The target is a HicA family toxin from a type II toxin-antitoxin system.

Target sequence: MSTSEFIEEVKKLGYKVRWSHKNVSKRKTKIQLFPSGKKQPIAWVFTNEMNSMRSLGVDNDLFELLVTYSLTPINQRGVT

Starting antibody Fv, with each chain numbered sequentially: VH: EVQLVESGGVVVQPGGSLRLSCAASGFTFSITEMSWVRQAPGKGLEWVSLIGLTPDDTYYADSVKGRFTISRDNSKNSLYLQMSSLRAEDTALYYCASNTELINGVVIFGMGVWGKGTTVTVSS VL: DIQMTQSPSSLSASVGDRVTITCQASQVIDEDLNWYQQKPGKAPKLLIYDASSLHTGVPSRFSGSGSGTDFTFTISSLQPEDIATYYCQQYDNYPLTFGPGTKVDIK

Backbone model:
């Protein structure tokens, strides 16, 4: 699952998607996921790290997307 | 190959409305945050607005808030700026710019791609 | 809002000179600072991102340093093609803000 496919699938579920601009340690880049109309994220995933995601009580559909993307090899996540 | 092309700049009267367009090519537009930046004649750069990856993720400079609306259409690789209640001080060259870039799997926040700009003149 | 200042507002130097431009933010912005070059009649070009990282294809005579509120941009050996206005820009918080620019000319 590429980064652009992941972003599109999460948007189809109705979540707001944002790049984190505050990658202050270890050059880790993360995508933050927000419920519609909320300012606090309920999940995030690191684009340049395997098996690295966090969630706060998300439903099964979102959780499966987070896991699928997190298990995708970094070199297969490219842009497209 | 990476390219941004602005259009829609014209002479318009105070209080008028205008829509700027920006066509993107050569990069993955749907994962790229986009900005409008303007430059008044003989002046410096002024950031105007940014749109993130979702339609409601928008930010504005105080000088344009409530008058300008940024939007995007990912199916057309296009960025828009709807301007209303135009004032003389909105006279500027308006640039379209990318605001994020993926470098070796890391996103950087910087305007790496710029168009040539489109001129908006607000005059009686 | 984060206000950005630059010093000097303009300078003239000879080919081969070391040129130094400073930029100050009104509050701590960590390393969330970019430098742009704008040649006369052209669109700006990103030179430095994250305070010190060279953008792709930028010559090594350009460099940036600093963290927090005080930042420095350096051209180690000024070339004729470096005639431009240089802008710093913070991205720590919205609204994004540019410095007022530093005009660099050749003597």

All the structures and binding outcomes here come from computation, and none has been measured.

The first trial puts aspartate in place of heavy Pro55, in CDR-H2, and is predicted to stabilize the complex. Neither residue makes a lasting contact with the target, so the contacts don't explain the gain. This design becomes the reference, the best so far, on which further edits are made.

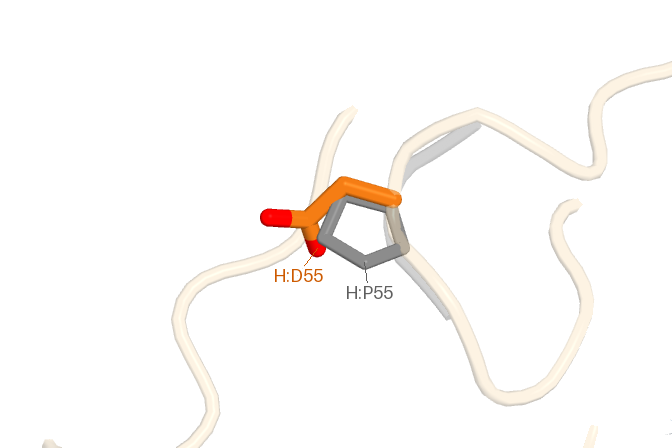
Aspartate in place of heavy Pro55, with the old side chain gray and the new one orange; target residues, blue in these close-ups, are too distant to be drawn here. In every panel, a dashed line is a polar contact in that particular model; the description keeps to bonds found in a majority of the models.

Next is asparagine in place of heavy Gly105, in CDR-H3. Predicted affinity is higher. The glycine only grazes the target's Thr29, Thr47 and Asn48. Asparagine rests against Asn48, hydrogen-bonds through its backbone to Thr47, and reaches the backbone of the target's Ile74 with another hydrogen bond. An amide probably suits this spot because it fills space while offering partners to polar groups. The edit joins the reference.

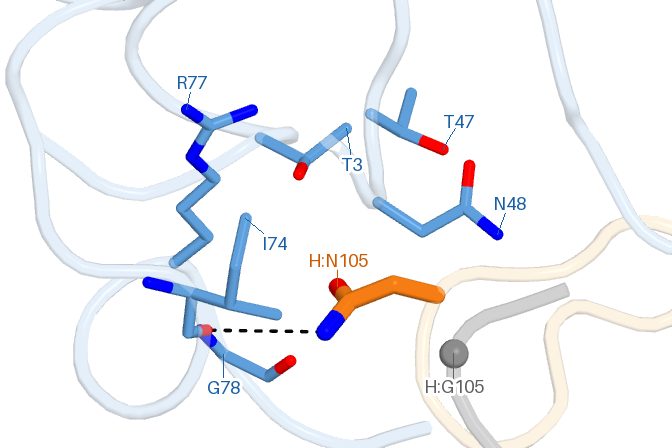
Asparagine in place of heavy Gly105, with the target's Thr47, Asn48 and Ile74.

In the same loop, we try glutamate in place of heavy Val107, and the design is far less likely to bind, by the model. Valine lies against the target's Trp19 and Thr29, and its backbone hydrogen-bonds to Thr29. With glutamate, the complex cannot be modelled reliably, so we have no new contacts to read. Perhaps a charge is too costly to shield from water beside the tryptophan ring. We keep valine.

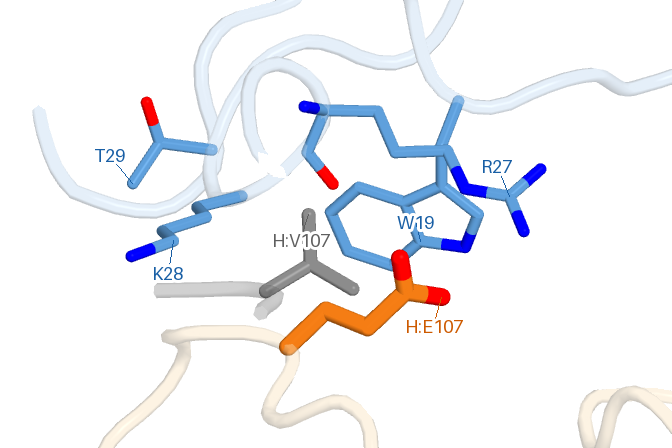
Glutamate in place of heavy Val107, with the target's Trp19, Arg27, Lys28 and Thr29.

Over in CDR-L2, phenylalanine in place of light Asp50 leaves predicted affinity about the same. Both side chains lean on the target's Lys26. That lysine loses its salt bridge with light Asp32 and its hydrogen bond with light Tyr91, while the backbone of Tyr91 gains a bond to the target's His21. These changes may cancel, or may simply count for little. The reference stands.

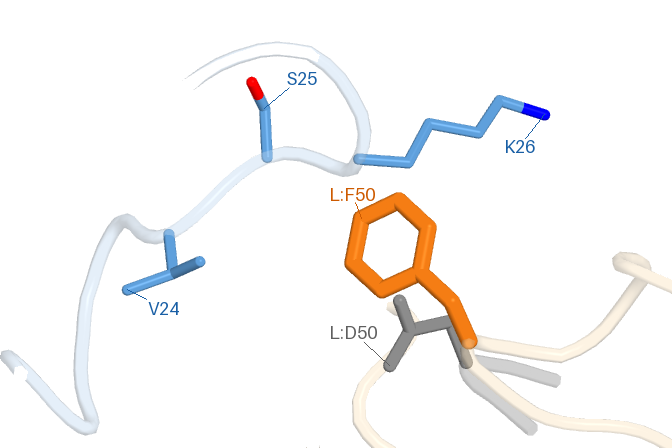
Phenylalanine in place of light Asp50, with the target's Val24, Ser25 and Lys26.

The following trial combines serine in place of heavy Thr28 with glutamine in place of heavy Leu53. Together they are predicted to destabilize the complex severely. Heavy position 28, in CDR-H1, brushes the target's Ser4 and Thr80 either way. Leu53, in CDR-H2, nestles against the target's Ile7, Val17 and Trp19, with a backbone hydrogen bond to Lys11. Glutamine touches Val17 and bonds to Lys11, but gives up Ile7 and Trp19.

Elsewhere, heavy Ser30 gains a hydrogen bond to the target's Glu8 and heavy Asn105 meets its Arg77, while the light chain's bonds to Lys26 drop away. The lost hydrophobic contact is the likelier cause, though this trial cannot separate the edits. Neither is kept.

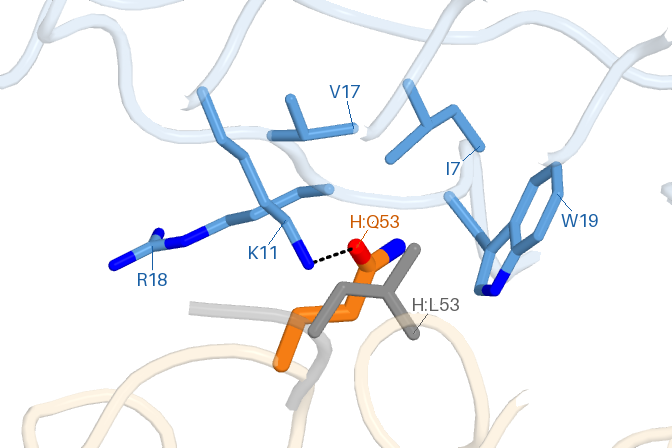
Glutamine in place of heavy Leu53, with the target's Ile7, Lys11, Val17 and Trp19.

With tyrosine in place of light Asp50, the prediction is essentially unchanged. The ring sits against the target's Lys26, which again loses its bonds with light Asp32 and Tyr91. This time nothing appears in exchange, suggesting that those bonds contribute little. Aspartate stays.

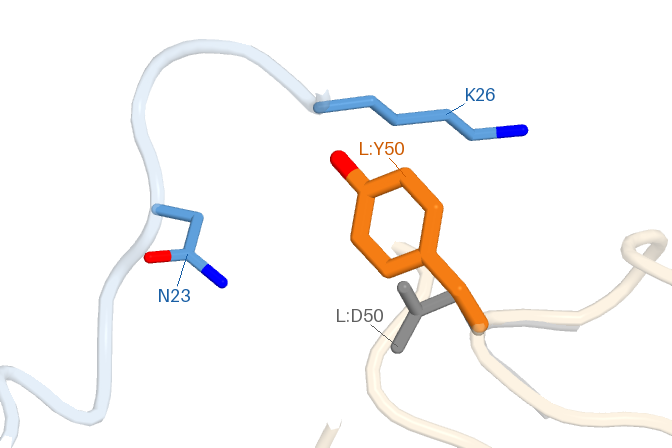
Tyrosine in place of light Asp50, with the target's Asn23 and Lys26.

Valine in place of heavy Phe109, in CDR-H3, is predicted to be harmless. Phenylalanine spans the target's Trp19, Ser20 and His21, whereas valine reaches only His21. Heavy Glu33 now touches His21 too, and light Asp32, Asp50 and Tyr91 let go of the target's Lys26. A large ring seems dispensable here, but with no gain we keep the reference.

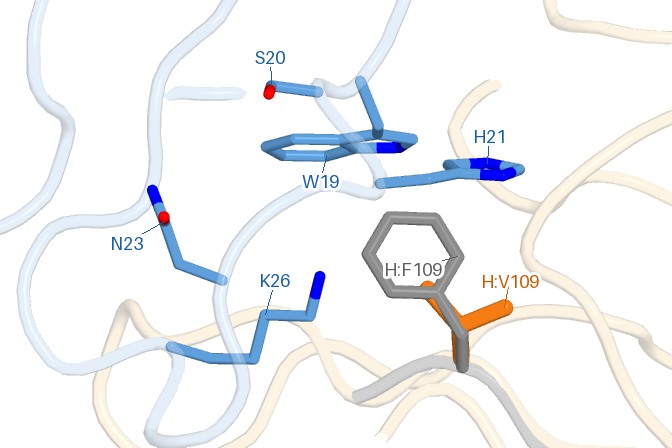
Valine in place of heavy Phe109, with the target's Trp19, Ser20 and His21.

Now we put phenylalanine in place of heavy Tyr59, in CDR-H2. By the model, the design is about as likely to bind as before. Removing the hydroxyl removes a hydrogen bond to the target's Arg18, leaving only a glancing contact, while the backbone of light Tyr91 picks up a bond to the target's His21. The hydroxyl may matter little because water can take its place. The edit is not carried forward.

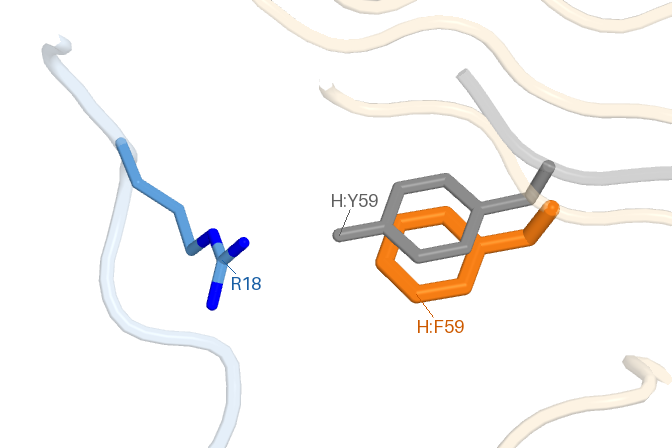
Phenylalanine in place of heavy Tyr59, with the target's Arg18.

Then come serine in place of heavy Asp57 and isoleucine in place of light Tyr94, together. Predicted affinity is much lower. In CDR-H2, Asp57 lies against the target's Lys16 and Arg18 and forms salt bridges with them, while the short, neutral serine hardly reaches Arg18. In CDR-L3, Tyr94 contacts the target's His21, and isoleucine finds no steady partner. Either loss could be responsible, and both edits are dropped.

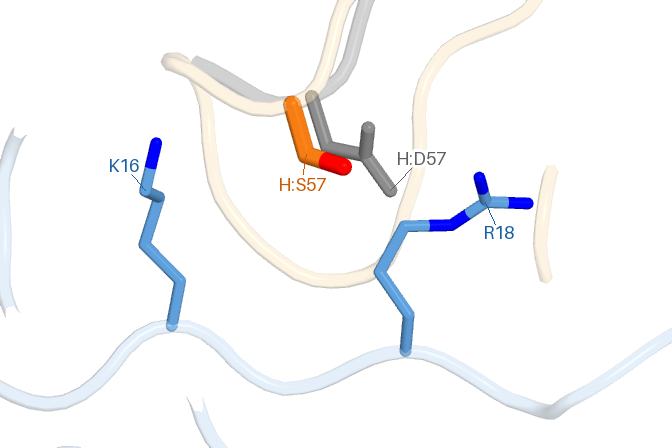
Serine in place of heavy Asp57, with the target's Lys16 and Arg18.

Tryptophan in place of heavy Leu53 is predicted to be very harmful. Leucine fits among the target's Ile7, Val17 and Trp19, but with tryptophan the model finds no dependable arrangement of the complex. The double ring is presumably too bulky. Taken with the glutamine trial, this suggests that the site needs both hydrophobic character and moderate size. Leucine remains.

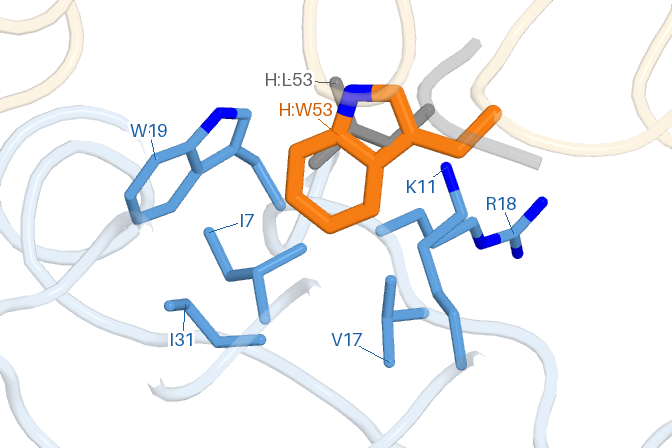
Tryptophan in place of heavy Leu53, with the target's Ile7, Lys11, Val17 and Trp19.

On either side of that residue, we try leucine in place of heavy Gly52 and serine in place of heavy Thr54. This design is more likely to bind, by the model. Glycine has no lasting contact, whereas leucine lies against the target's Arg18, whose long side chain offers nonpolar surface as well as charge. Serine trades threonine's contact with the target's Lys16 for a hydrogen bond to the backbone of its Val17. The backbone of light Tyr91 also bonds to the target's His21.

The pair may improve the loop's fit along this strand of the target, though neither edit can take the credit alone. Both enter the reference.

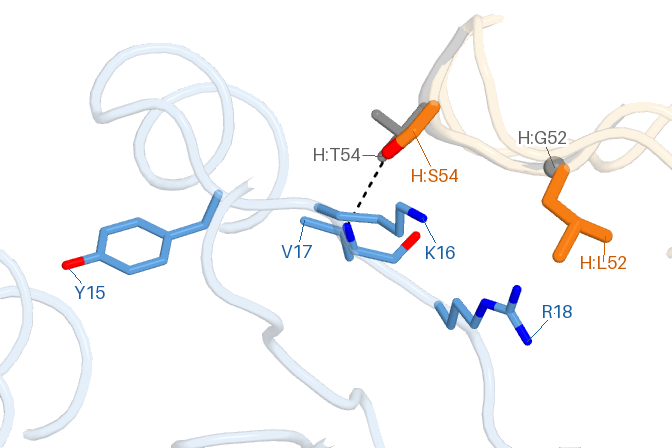
Leucine in place of heavy Gly52 and serine in place of heavy Thr54, with the target's Lys16, Val17 and Arg18.

Back in CDR-H3, leucine in place of heavy Val107 makes little difference to predicted affinity. Like valine, it touches the target's Trp19 and Thr29 and holds the backbone hydrogen bond to Thr29, so there seems to be room for an extra carbon. Heavy Glu33 gains a bond to the target's His21, while heavy Ser54 and Tyr59 lose theirs to Val17 and Arg18, and heavy Phe109 slips off Trp19. Valine is retained.

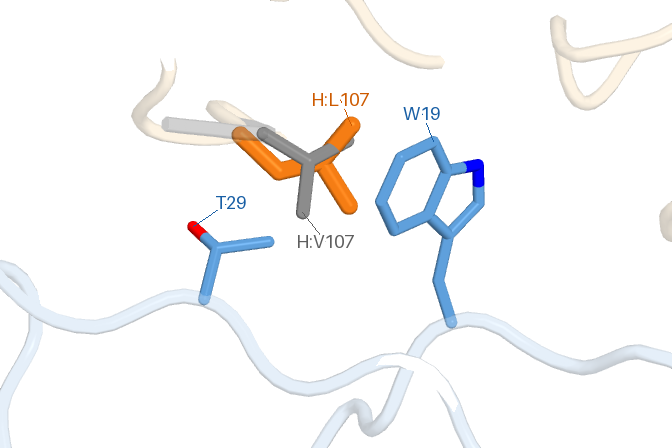
Leucine in place of heavy Val107, with the target's Trp19 and Thr29.

Asparagine in place of heavy Ser30, in CDR-H1, is predicted to be neither helpful nor harmful. Serine just skims the target's Lys11. Asparagine rests on the target's Glu8 and hydrogen-bonds to it and to Ser4. These bonds may only repay the cost of displacing water from the helix surface. The reference is unchanged.

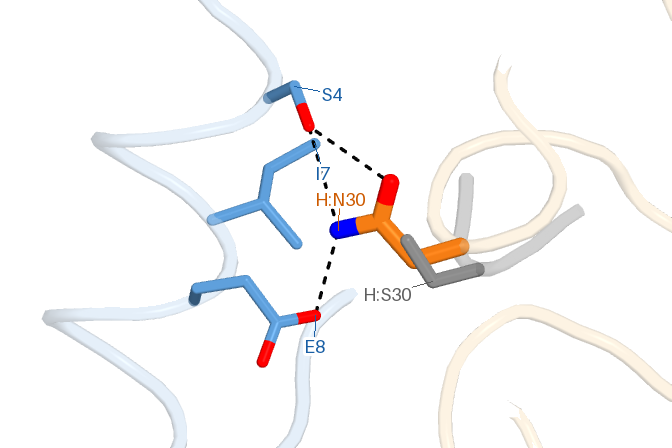
Asparagine in place of heavy Ser30, with the target's Ser4, Ile7 and Glu8.

We turn to arginine in place of heavy Leu52, which is predicted to destabilize the complex. Arginine still lies against the target's Arg18, and it adds a hydrogen bond to the backbone of the target's Trp19, although heavy Phe109 loses touch with that residue. It also brings its positive charge close to that of Arg18. Repulsion plausibly outweighs the new bond, and we stay with leucine.

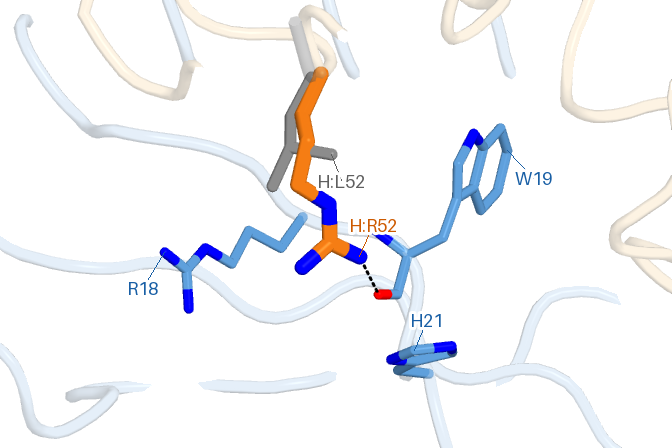
Arginine in place of heavy Leu52, with the target's Arg18, Trp19 and His21.

For aspartate in place of light Glu31, in CDR-L1, predicted affinity holds roughly level. Glutamate scarcely meets the target's Lys26, while aspartate forms a salt bridge with it. So adding a bond to this lysine seems to matter as little as removing one, perhaps because it sits on a mobile loop. We leave the edit behind.

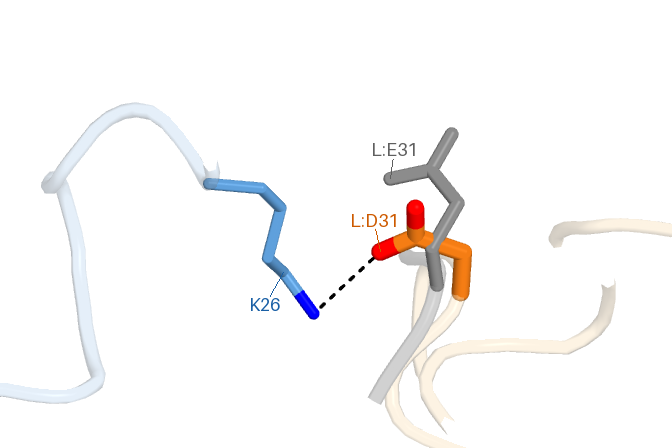
Aspartate in place of light Glu31, with the target's Lys26.

Asparagine in place of heavy Ile31, in CDR-H1, makes the design much less likely to bind, by the model. Isoleucine sits against the target's Ser4 and Ile7, with a backbone hydrogen bond to Trp19. Asparagine keeps that bond and makes one to Ser4, but loses the snug side-chain contact. Heavy Tyr59 also loses its bond to the target's Arg18, and heavy Phe109 its contact with Trp19. Those losses are tolerated in other trials, which points to the hydrophobic contact with Ile7 as the important one. Isoleucine stays.

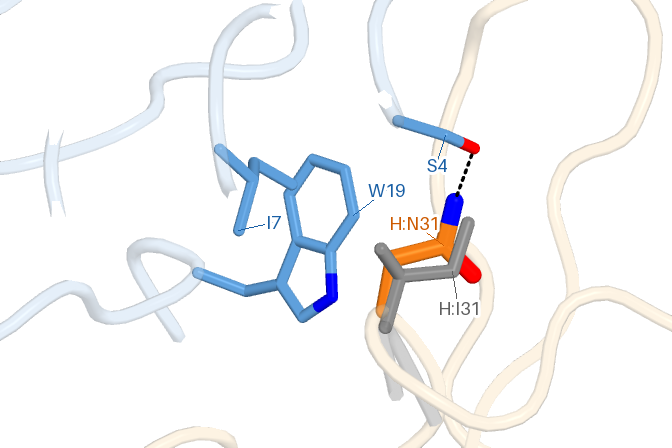
Asparagine in place of heavy Ile31, with the target's Ser4, Ile7 and Trp19.

With asparagine in place of heavy Val107, the complex is predicted to be about as stable as the reference. The contacts with the target's Trp19 and Thr29 survive, as does the backbone hydrogen bond, though heavy Phe109 again parts from Trp19. This position therefore accepts a polar residue, and glutamate's trouble probably lies in its charge or longer reach. The reference keeps valine.

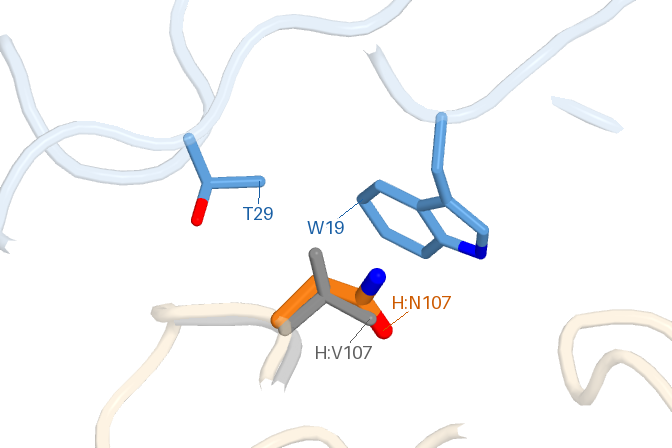
Asparagine in place of heavy Val107, with the target's Trp19 and Thr29.

Lysine in place of heavy Asp57 sends predicted affinity sharply lower. In the current reference, aspartate touches the target's Lys16 and forms a salt bridge with its Arg18. Lysine yields no trustworthy model of the complex. It likely replaces attraction with repulsion, a reading consistent with the earlier trial that included serine here. The edit is discarded.

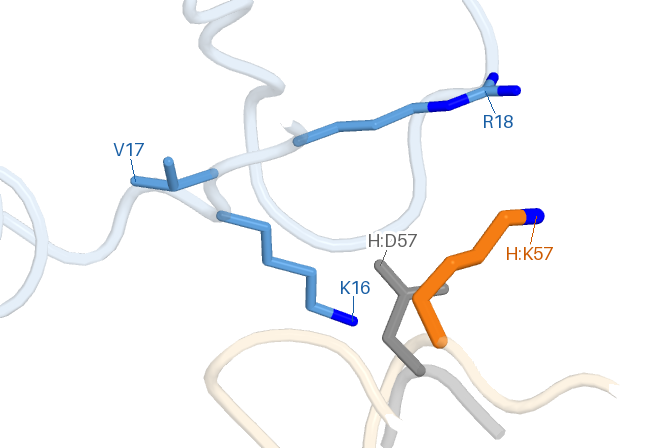
Lysine in place of heavy Asp57, with the target's Lys16, Val17 and Arg18.

The best design overall carries leucine in place of Gly52, serine in place of Thr54, aspartate in place of Pro55 and asparagine in place of Gly105, all in the heavy chain. Its interface is modelled with confidence, and it is predicted to be far more likely to bind than the starting antibody.

Final sequence: VH: EVQLVESGGVVVQPGGSLRLSCAASGFTFSITEMSWVRQAPGKGLEWVSLILLSDDDTYYADSVKGRFTISRDNSKNSLYLQMSSLRAEDTALYYCASNTELINNVVIFGMGVWGKGTTVTVSS VL: DIQMTQSPSSLSASVGDRVTITCQASQVIDEDLNWYQQKPGKAPKLLIYDASSLHTGVPSRFSGSGSGTDFTFTISSLQPEDIATYYCQQYDNYPLTFGPGTKVDIK

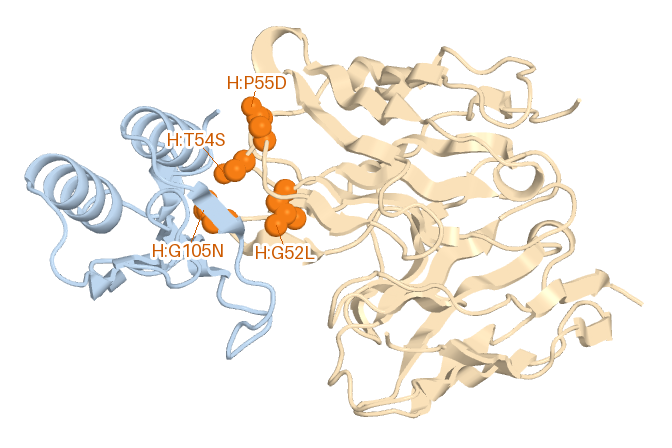
The whole final complex, with the target pale blue, the antibody pale orange, and the side chains that differ from the start as orange spheres.

So what does this target want from a binder? The predictions favor medium-sized hydrophobic side chains over its Ile7, Val17 and Trp19, supplied by heavy Ile31 and Leu53. Facing its Lys16 and Arg18, they favor a negative charge at heavy 57, along with leucine at heavy 52 paired with serine at heavy 54. In CDR-H3, they favor asparagine at heavy 105, reaching the target's Thr47, Asn48 and Ile74, and an uncharged residue of modest size at heavy 107, whose backbone bonds to the target's Thr29. Aspartate at heavy 55 is favored too, without a contact to explain it.

There is more freedom at heavy 30, 59 and 109 and at light 31 and 50, and extra bonds to the target's Lys26 bring no predicted benefit. What the predictions warn against is positive charge facing the target's Arg18, glutamate at heavy 107, excess bulk at heavy 53, and trading hydrophobic contact around the target's Ile7 for a hydrogen bond.